Student: The target is a carrier domain-containing protein from Streptococcus: MTDKQALFLQELQIIQEQAVNMNIHQSDLTKEELLFNVSYDTLVLMMELLDGYRNMNLELSDKESKEVLNKNIQLHDGVVDFLKSF

The starting binder is this 92-residue minibinder: MSLVDQVEKELKIRIERYKKSPSKTPKKYKHAVNRSAKQVRYLISLSESISEEQKKKISRRVNEVLEEASKEVSEEALKEMKSKVLEVVESN

Predicted complex (target, then binder):
């Protein structure tokens, strides 16, 4: 495993912990609502990583078309219209 | 970096991301508000507990950041963000 691969997996660990900690004390939500919110925050934090707001410069591309999916867009903003949260 | 400085930095980031959104729908506004409050709660949780003096310093800095931001973003839009963030600070 390369240093960049290790850094990427470490960012995923930090993201998982952050998303859980953001939601673990919410007492007014159902189990289903909490599960949606944790997954929502995990995905938003992942999009922030892809948007360059964390310690990596990543390129996400479709292998066949070669289209770069994280260029000229704010993915963390865009996912709001596609994901459900409570 | 102090907790007060970390909260200030996080709020400035959230304000800048909201300003750069290509569409400022009610859903995206609510997202920005909730993310700001959740990020501040997370930062406070890393410190285990905060003193009443630290709460006052954080609250003062939050007011200062949002006052400055009101020059570029509508004051109404920032009012809910301020309320939610200060509520998180006071409850911890």
């Amino acid at each position: 495993m390369t240093d960049k691969q290790a850094l990427f997996l470490q960012e995923l660990q930090i993201i998982q912990e952050q998303a859980v900690n953001m939601n673990i004390h919410q007492s007014d939500l159902t189990k289903e609502e909490l599960l949606f919110n944790v997954s929502y925050d995990t995905l938003v934090l992942m999009m922030e990583l892809l948007d360059g707001y964390r310690n990596m410069n990543l390129e996400l591309s479709d292998k066949e078309s070669k289209e770069v999916l994280n260029k000229n867009i704010q993915l963390h903003d865009g996912v709001v219209d596609f994901l459900k949260s409570f | 970096m102090s907790l007060v400085d970390q909260v200030e930095k996080e709020l400035k980031i959230r304000i800048e991301r909201y300003k750069k959104s290509p569409s400022k729908t009610p859903k995206k506004y609510k997202h920005a508000v909730n993310r700001s409050a959740k990020q501040v709660r997370y930062l406070i949780s890393l410190s285990e507990s905060i003193s009443e003096e630290q709460k006052k310093k954080i609250s003062r800095r939050v007011n200062e950041v949002l006052e400055e931001a009101s020059k570029e973003v509508s004051e109404e839009a920032l009012k809910e963000m301020k309320s939610k963030v200060l509520e998180v600070v006071e409850s911890n």

Where do they meet?

Tutor: The site is mostly helical. The target offers nonpolar Met22, Val44, Leu45 and Val80, the rings of Tyr40, Tyr53 and His76, and acidic Asp41, Glu48, Asp77 and Asp81. The binder faces them with its first two helices and the loop between. All structures and outcomes here are computed, with no experimental confirmation.

Student: Is Q39L, in the binder's second helix, expected to increase affinity?

Tutor: Yes, a large increase is expected. Gln39 hydrogen-bonds to target Gln18 and rests against target Met22; leucine keeps only the latter contact. A nonpolar neighbor may suit methionine, but contacts also shift elsewhere, with binder Thr25 and Lys27 reaching target Asp81, so the cause is uncertain. The swap is kept.

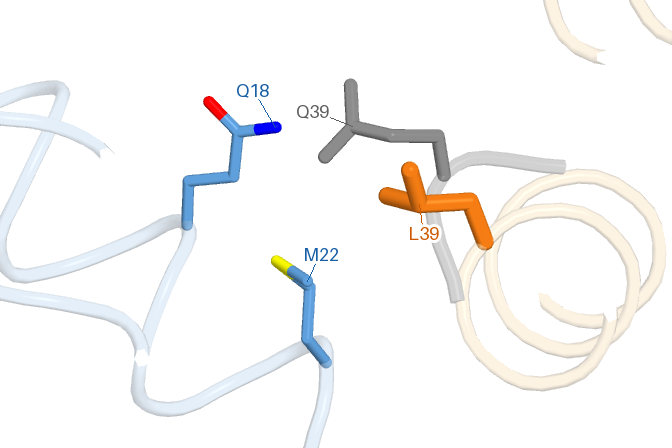
Q39L beside target Gln18 and Met22, with the old side chain gray, the new one orange and target residues blue. Throughout, dashed lines are the polar contacts of just the one model drawn; the text goes by what most predictions agree on, which may be fewer bonds.

Student: Does the R17V variant, changed in the first helix, hold on as well?

Tutor: No, it is predicted to hold on far less well. Arg17 forms a salt bridge with target Glu48 and lies against target Tyr53 and His76. Valine still touches both rings but loses Glu48, apparently without compensation. The swap is dropped.

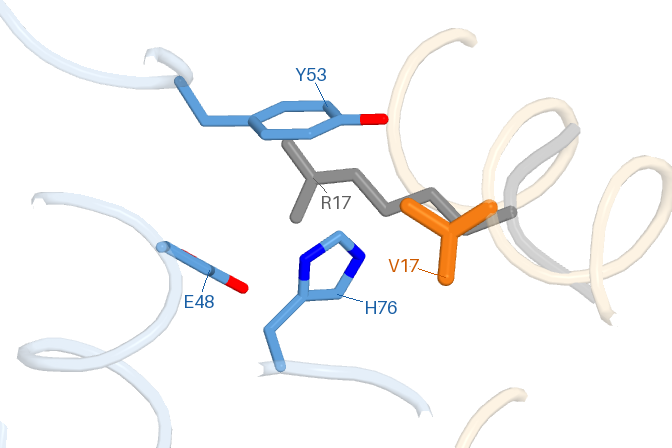
R17V with target Glu48, Tyr53 and His76.

Student: Assume R17M is introduced instead. Is binding predicted to drop?

Tutor: No, it's predicted to rise. Methionine also gives up the salt bridge, yet its long, flexible chain lies along target Glu48 as well as Tyr53 and His76. A positive charge therefore seems unnecessary here. Q39L+R17M becomes the best design so far.

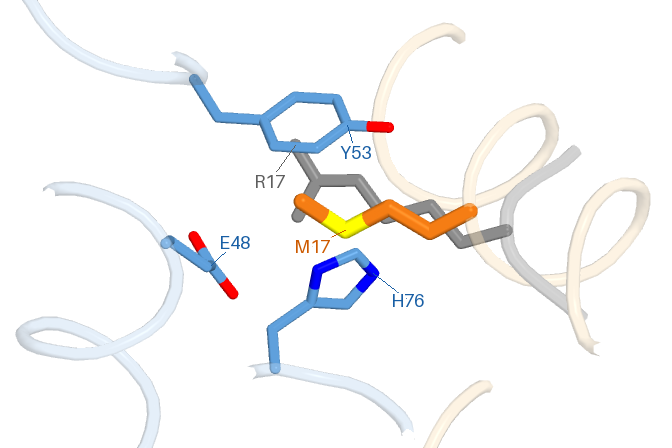
R17M with target Glu48, Tyr53 and His76.

Student: Is S21R, in the binder's loop, better, worse or the same?

Tutor: Far worse, by prediction. Ser21 hydrogen-bonds to target Asp77. Arginine makes a salt bridge there instead, while binder Lys27 loses its hydrogen bond to the backbone of target Leu83. The extra bulk may unsettle this region despite the matching charge. Serine stays.

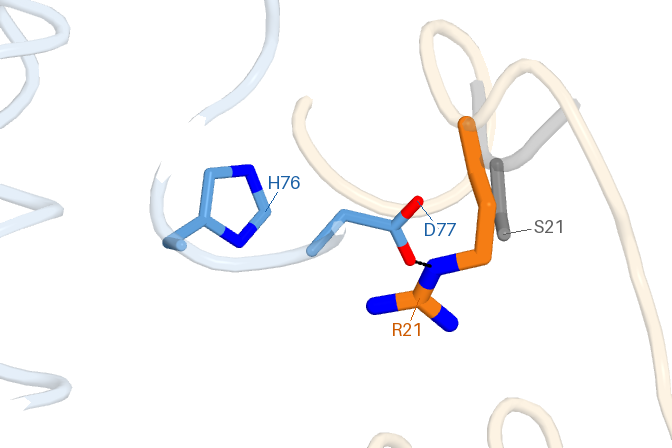
S21R with target His76 and Asp77.

Student: Is S21A expected to increase affinity?

Tutor: No, a decrease is expected. Alanine lacks the hydroxyl that bonds to target Asp77 and only grazes that residue. Together, the two variants suggest this position needs both small size and a hydrogen-bond donor, so serine remains.

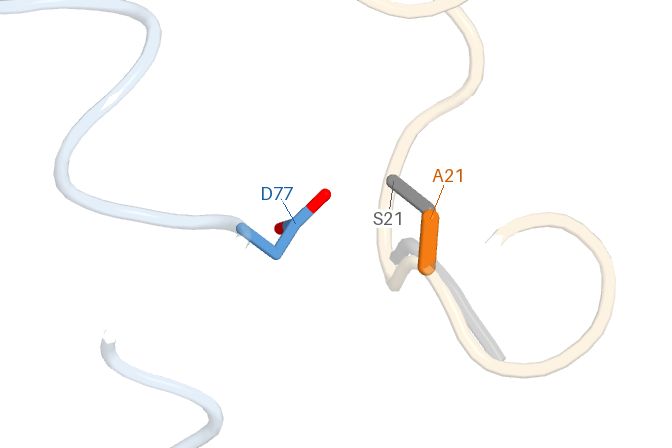
S21A beside target Asp77.

Student: With R35F in the second helix, does the binder hold on as well as before?

Tutor: Yes, and even better in the prediction. Arg35 forms salt bridges with target Asp41 and Glu48 and touches Val44. Phenylalanine surrenders those bridges and settles against target Met22, Asp41, Val44 and Leu45. Covering this largely nonpolar patch probably outweighs the lost charge pairing. Binder Thr25 also regains target Asp81, a contact lost with R17M. The best design so far is now Q39L+R17M+R35F.

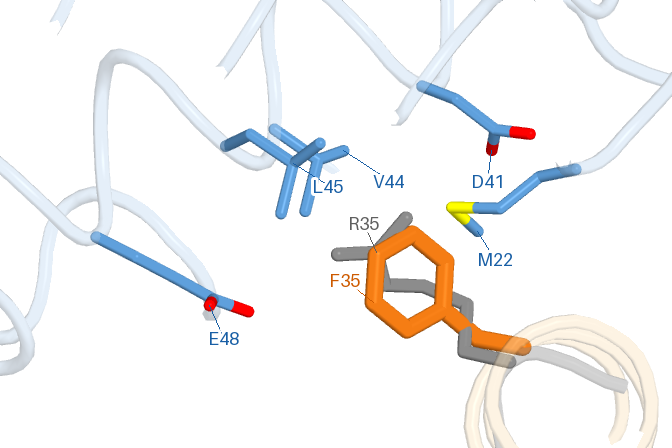
R35F among target Met22, Asp41, Val44, Leu45 and Glu48.

Student: Suppose M17H is added. Is binding predicted to drop?

Tutor: Yes, it's predicted to drop. Histidine keeps methionine's contacts with target Tyr53 and His76 and adds a hydrogen bond to the latter, but no longer reaches Glu48. Binder Ile13 also leaves target Tyr53. The new bond apparently does not repay those losses, and methionine stays.

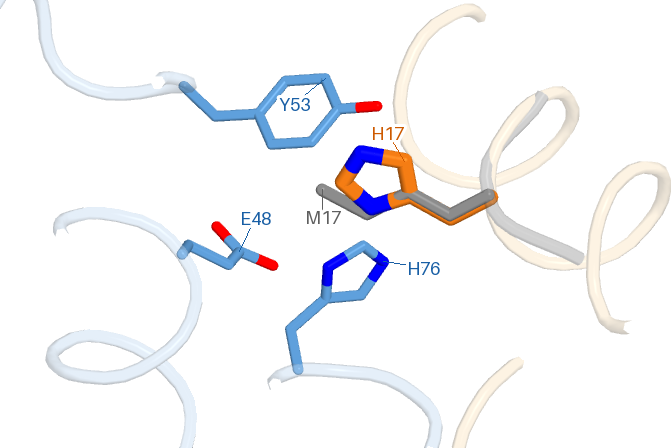
M17H with target Glu48, Tyr53 and His76.

Student: How does D5E compare with the best design so far?

Tutor: Predicted binding is about the same. Neither aspartate nor glutamate at this first-helix position makes lasting contact with the target, and the charge is unchanged. The swap is not carried forward.

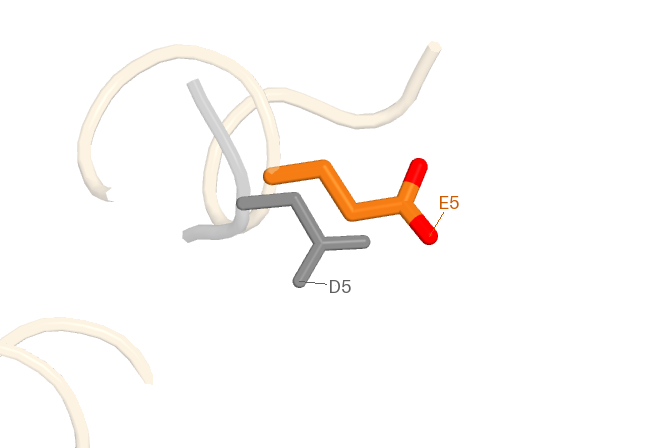
D5E, with no target residue near enough to be drawn.

Student: Is L39F expected to raise affinity?

Tutor: No, essentially no change is expected. Phenylalanine touches target Met22, as leucine does, and adds Gln18. Elsewhere, target Asp81 exchanges binder Thr25 for a salt bridge with binder Lys28. The larger ring brings no evident advantage, so leucine remains.

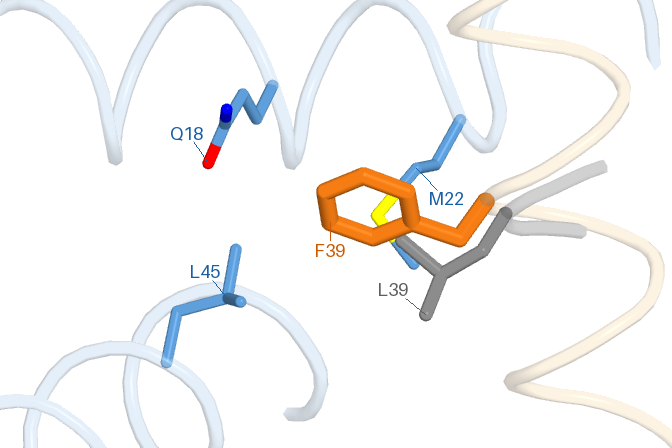
L39F with target Gln18, Met22 and Leu45.

Student: Does the H31F variant, changed in the second helix, keep its hold?

Tutor: No, its modelled hold is much weaker. His31 sits against target Tyr40, Val44 and Val80 and hydrogen-bonds to that tyrosine. Phenylalanine keeps the neighbors but cannot make the bond. Binder Phe35 also loses target Val44, and binder Thr25 loses target Asp81. This spot seems to need the smaller, polar ring, which is retained.

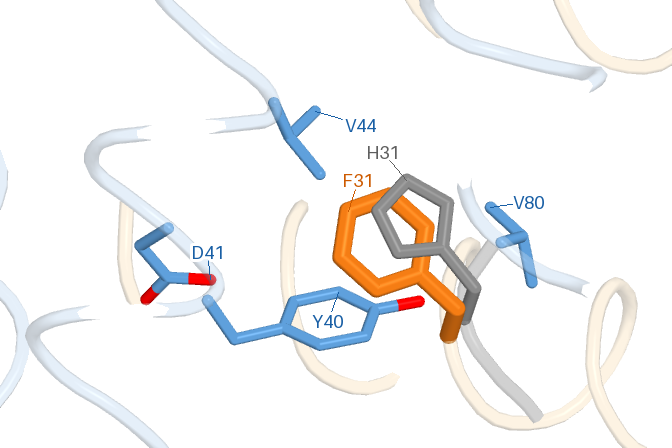
H31F among target Tyr40, Asp41, Val44 and Val80.

Student: Assume R14H goes into the first helix. Is binding predicted to fall?

Tutor: Yes, a fall is predicted. The salt bridge from Arg14 to target Glu48 gives way to a hydrogen bond and packing from histidine. Binder Glu10 gains a bridge to target Arg54, among other shifts, but a short, mostly neutral side chain is probably a poorer partner for the target's glutamate. Arginine stays.

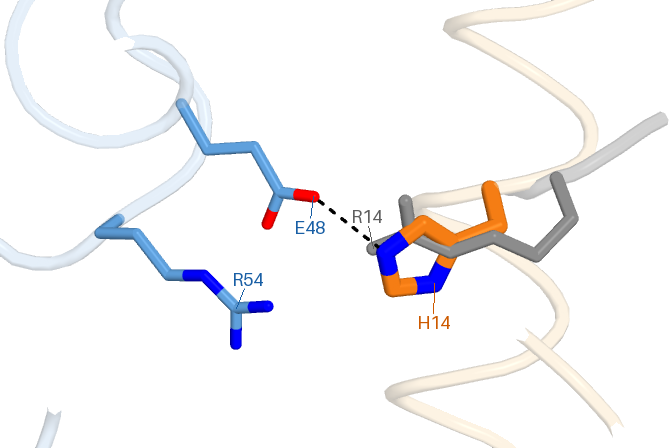
R14H with target Glu48 and Arg54.

Student: Is L39Q, restoring the starting residue, better, worse or the same?

Tutor: About the same, as computed. Glutamine keeps target Met22 and recovers its hydrogen bond to target Gln18, while binder Tyr42 loses touch with that methionine. Leucine's large earlier advantage may depend on the surrounding sequence, which has since changed at binder positions 17 and 35; the contacts don't settle why. Leucine is retained.

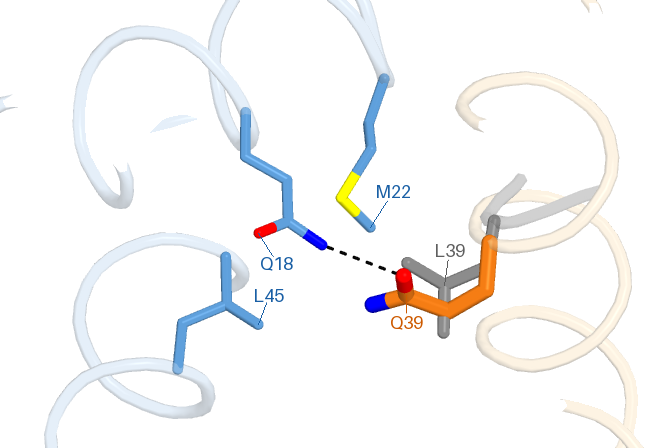
L39Q with target Gln18, Met22 and Leu45.

Student: Is M17T expected to increase affinity?

Tutor: No, it is expected to stay about level. Threonine loses target Glu48 and Tyr53, but hydrogen-bonds to target His76 and nestles against it and Asp77. These contacts may provide compensation that the similarly sized valine lacks. Histidine makes a hydrogen bond there too, so that bond alone is an unlikely explanation. Methionine remains.

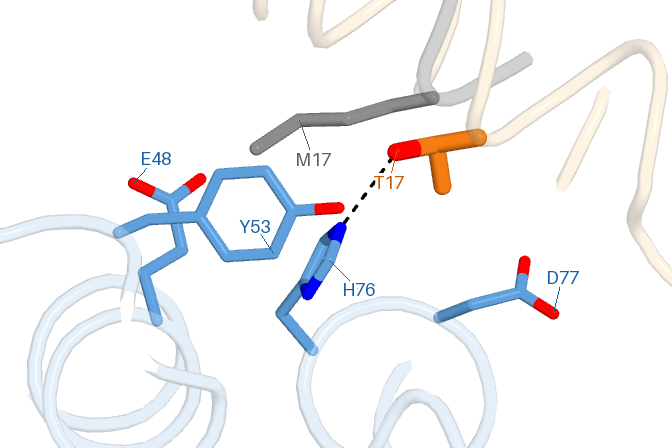
M17T with target Glu48, Tyr53, His76 and Asp77.

Student: Does the K20T variant hold on as well as before?

Tutor: Yes, about as well, according to the prediction. Lys20, at the end of the binder's first helix, only brushes target Tyr53, and threonine makes no persistent contact. There seems little to lose or gain, and the swap is left out.

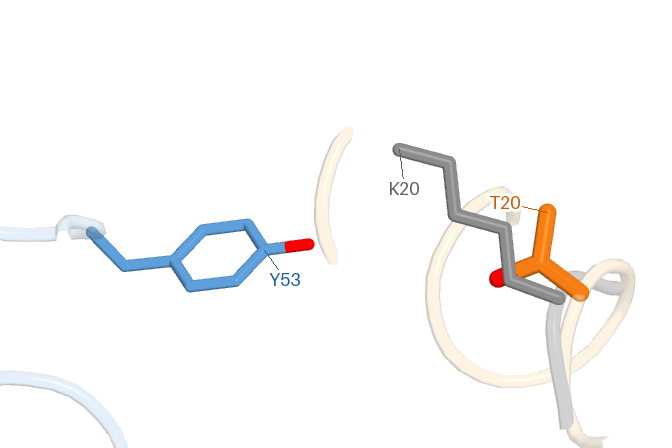
K20T near target Tyr53.

Student: Suppose K28V enters the second helix. Is binding predicted to drop?

Tutor: Yes, it's predicted to drop sharply. Lys28 forms a salt bridge with target Asp77 and lies against both it and Val80. Valine keeps only a packing contact with the aspartate. Binder Ile13 and Thr25 also lose target Tyr53 and Asp81, respectively. Both charge and reach probably matter, so lysine stays.

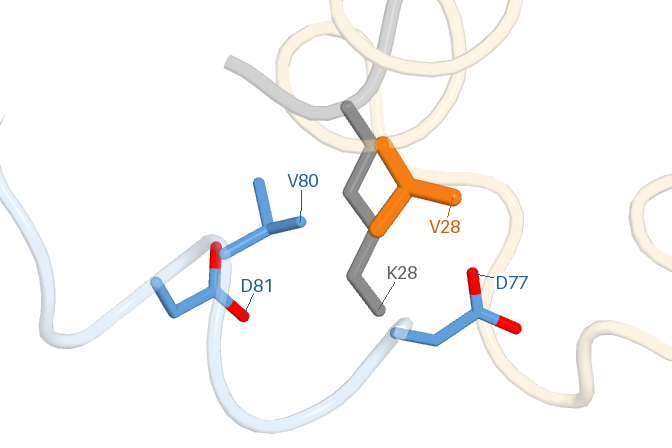
K28V with target Asp77, Val80 and Asp81.

Student: Is K28F better, worse or the same as the best design so far?

Tutor: Worse, by prediction. Phenylalanine preserves lysine's packing against target Asp77 and Val80, which may explain why it costs less than valine. It still lacks the salt bridge, and binder Ile13 and Thr25 lose the same contacts. The swap is dropped.

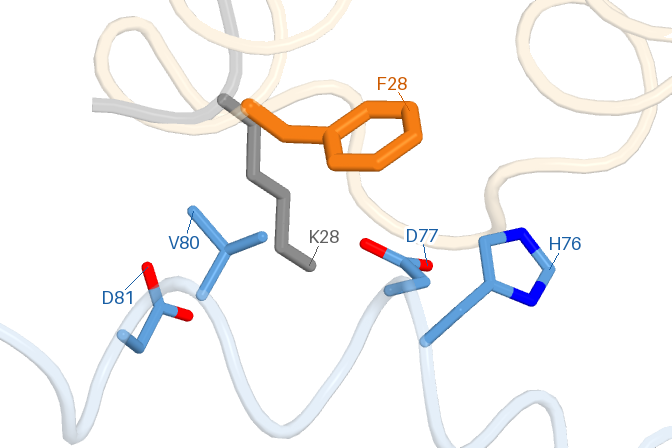
K28F with target His76, Asp77, Val80 and Asp81.

Student: Which design comes out best overall?

Tutor: Q39L+R17M+R35F, which is predicted to bind far better than the start and has a confidently modelled interface: MSLVDQVEKELKIRIEMYKKSPSKTPKKYKHAVNFSAKLVRYLISLSESISEEQKKKISRRVNEVLEEASKEVSEEALKEMKSKVLEVVESN

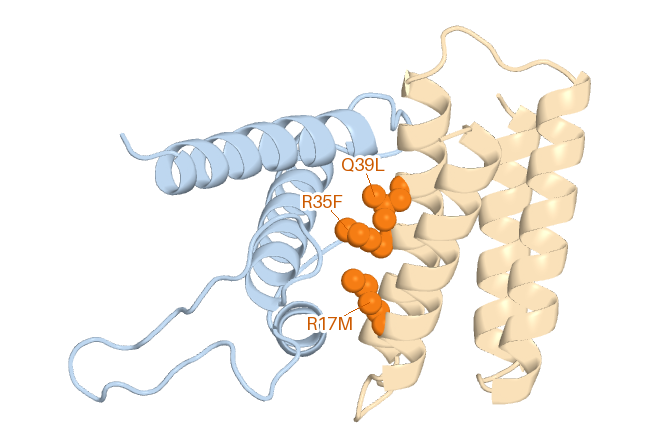
The whole final complex, with the target pale blue, the binder pale orange and side chains that differ from the start as orange spheres.

Student: What does this target want from a binder?

Tutor: The predictions favor nonpolar packing alongside specific polar partners. For packing, they favor an aromatic ring at binder position 35, over target Met22, Val44 and Leu45, and methionine at binder position 17, against target Glu48, Tyr53 and His76, though threonine does about as well. With Phe35 and Met17 in place, binder position 39 accepts leucine, phenylalanine or glutamine.

For polar partners, they favor long, positive side chains at binder positions 14 and 28, facing target Glu48 and Asp77. They also favor binder Ser21's small hydroxyl for target Asp77 and binder His31's polar ring for target Tyr40. Binder Lys27, Lys38 and Tyr42 contact the target too, but no variant tests them.

The predictions argue against valine or histidine at binder position 17, and against giving up the salt bridges at 14 and 28 or the hydrogen bonds at 21 and 31. Nor does a nearby acid always call for arginine: at binder positions 17, 21 and 35, a well-fitting neutral side chain is predicted to bind better.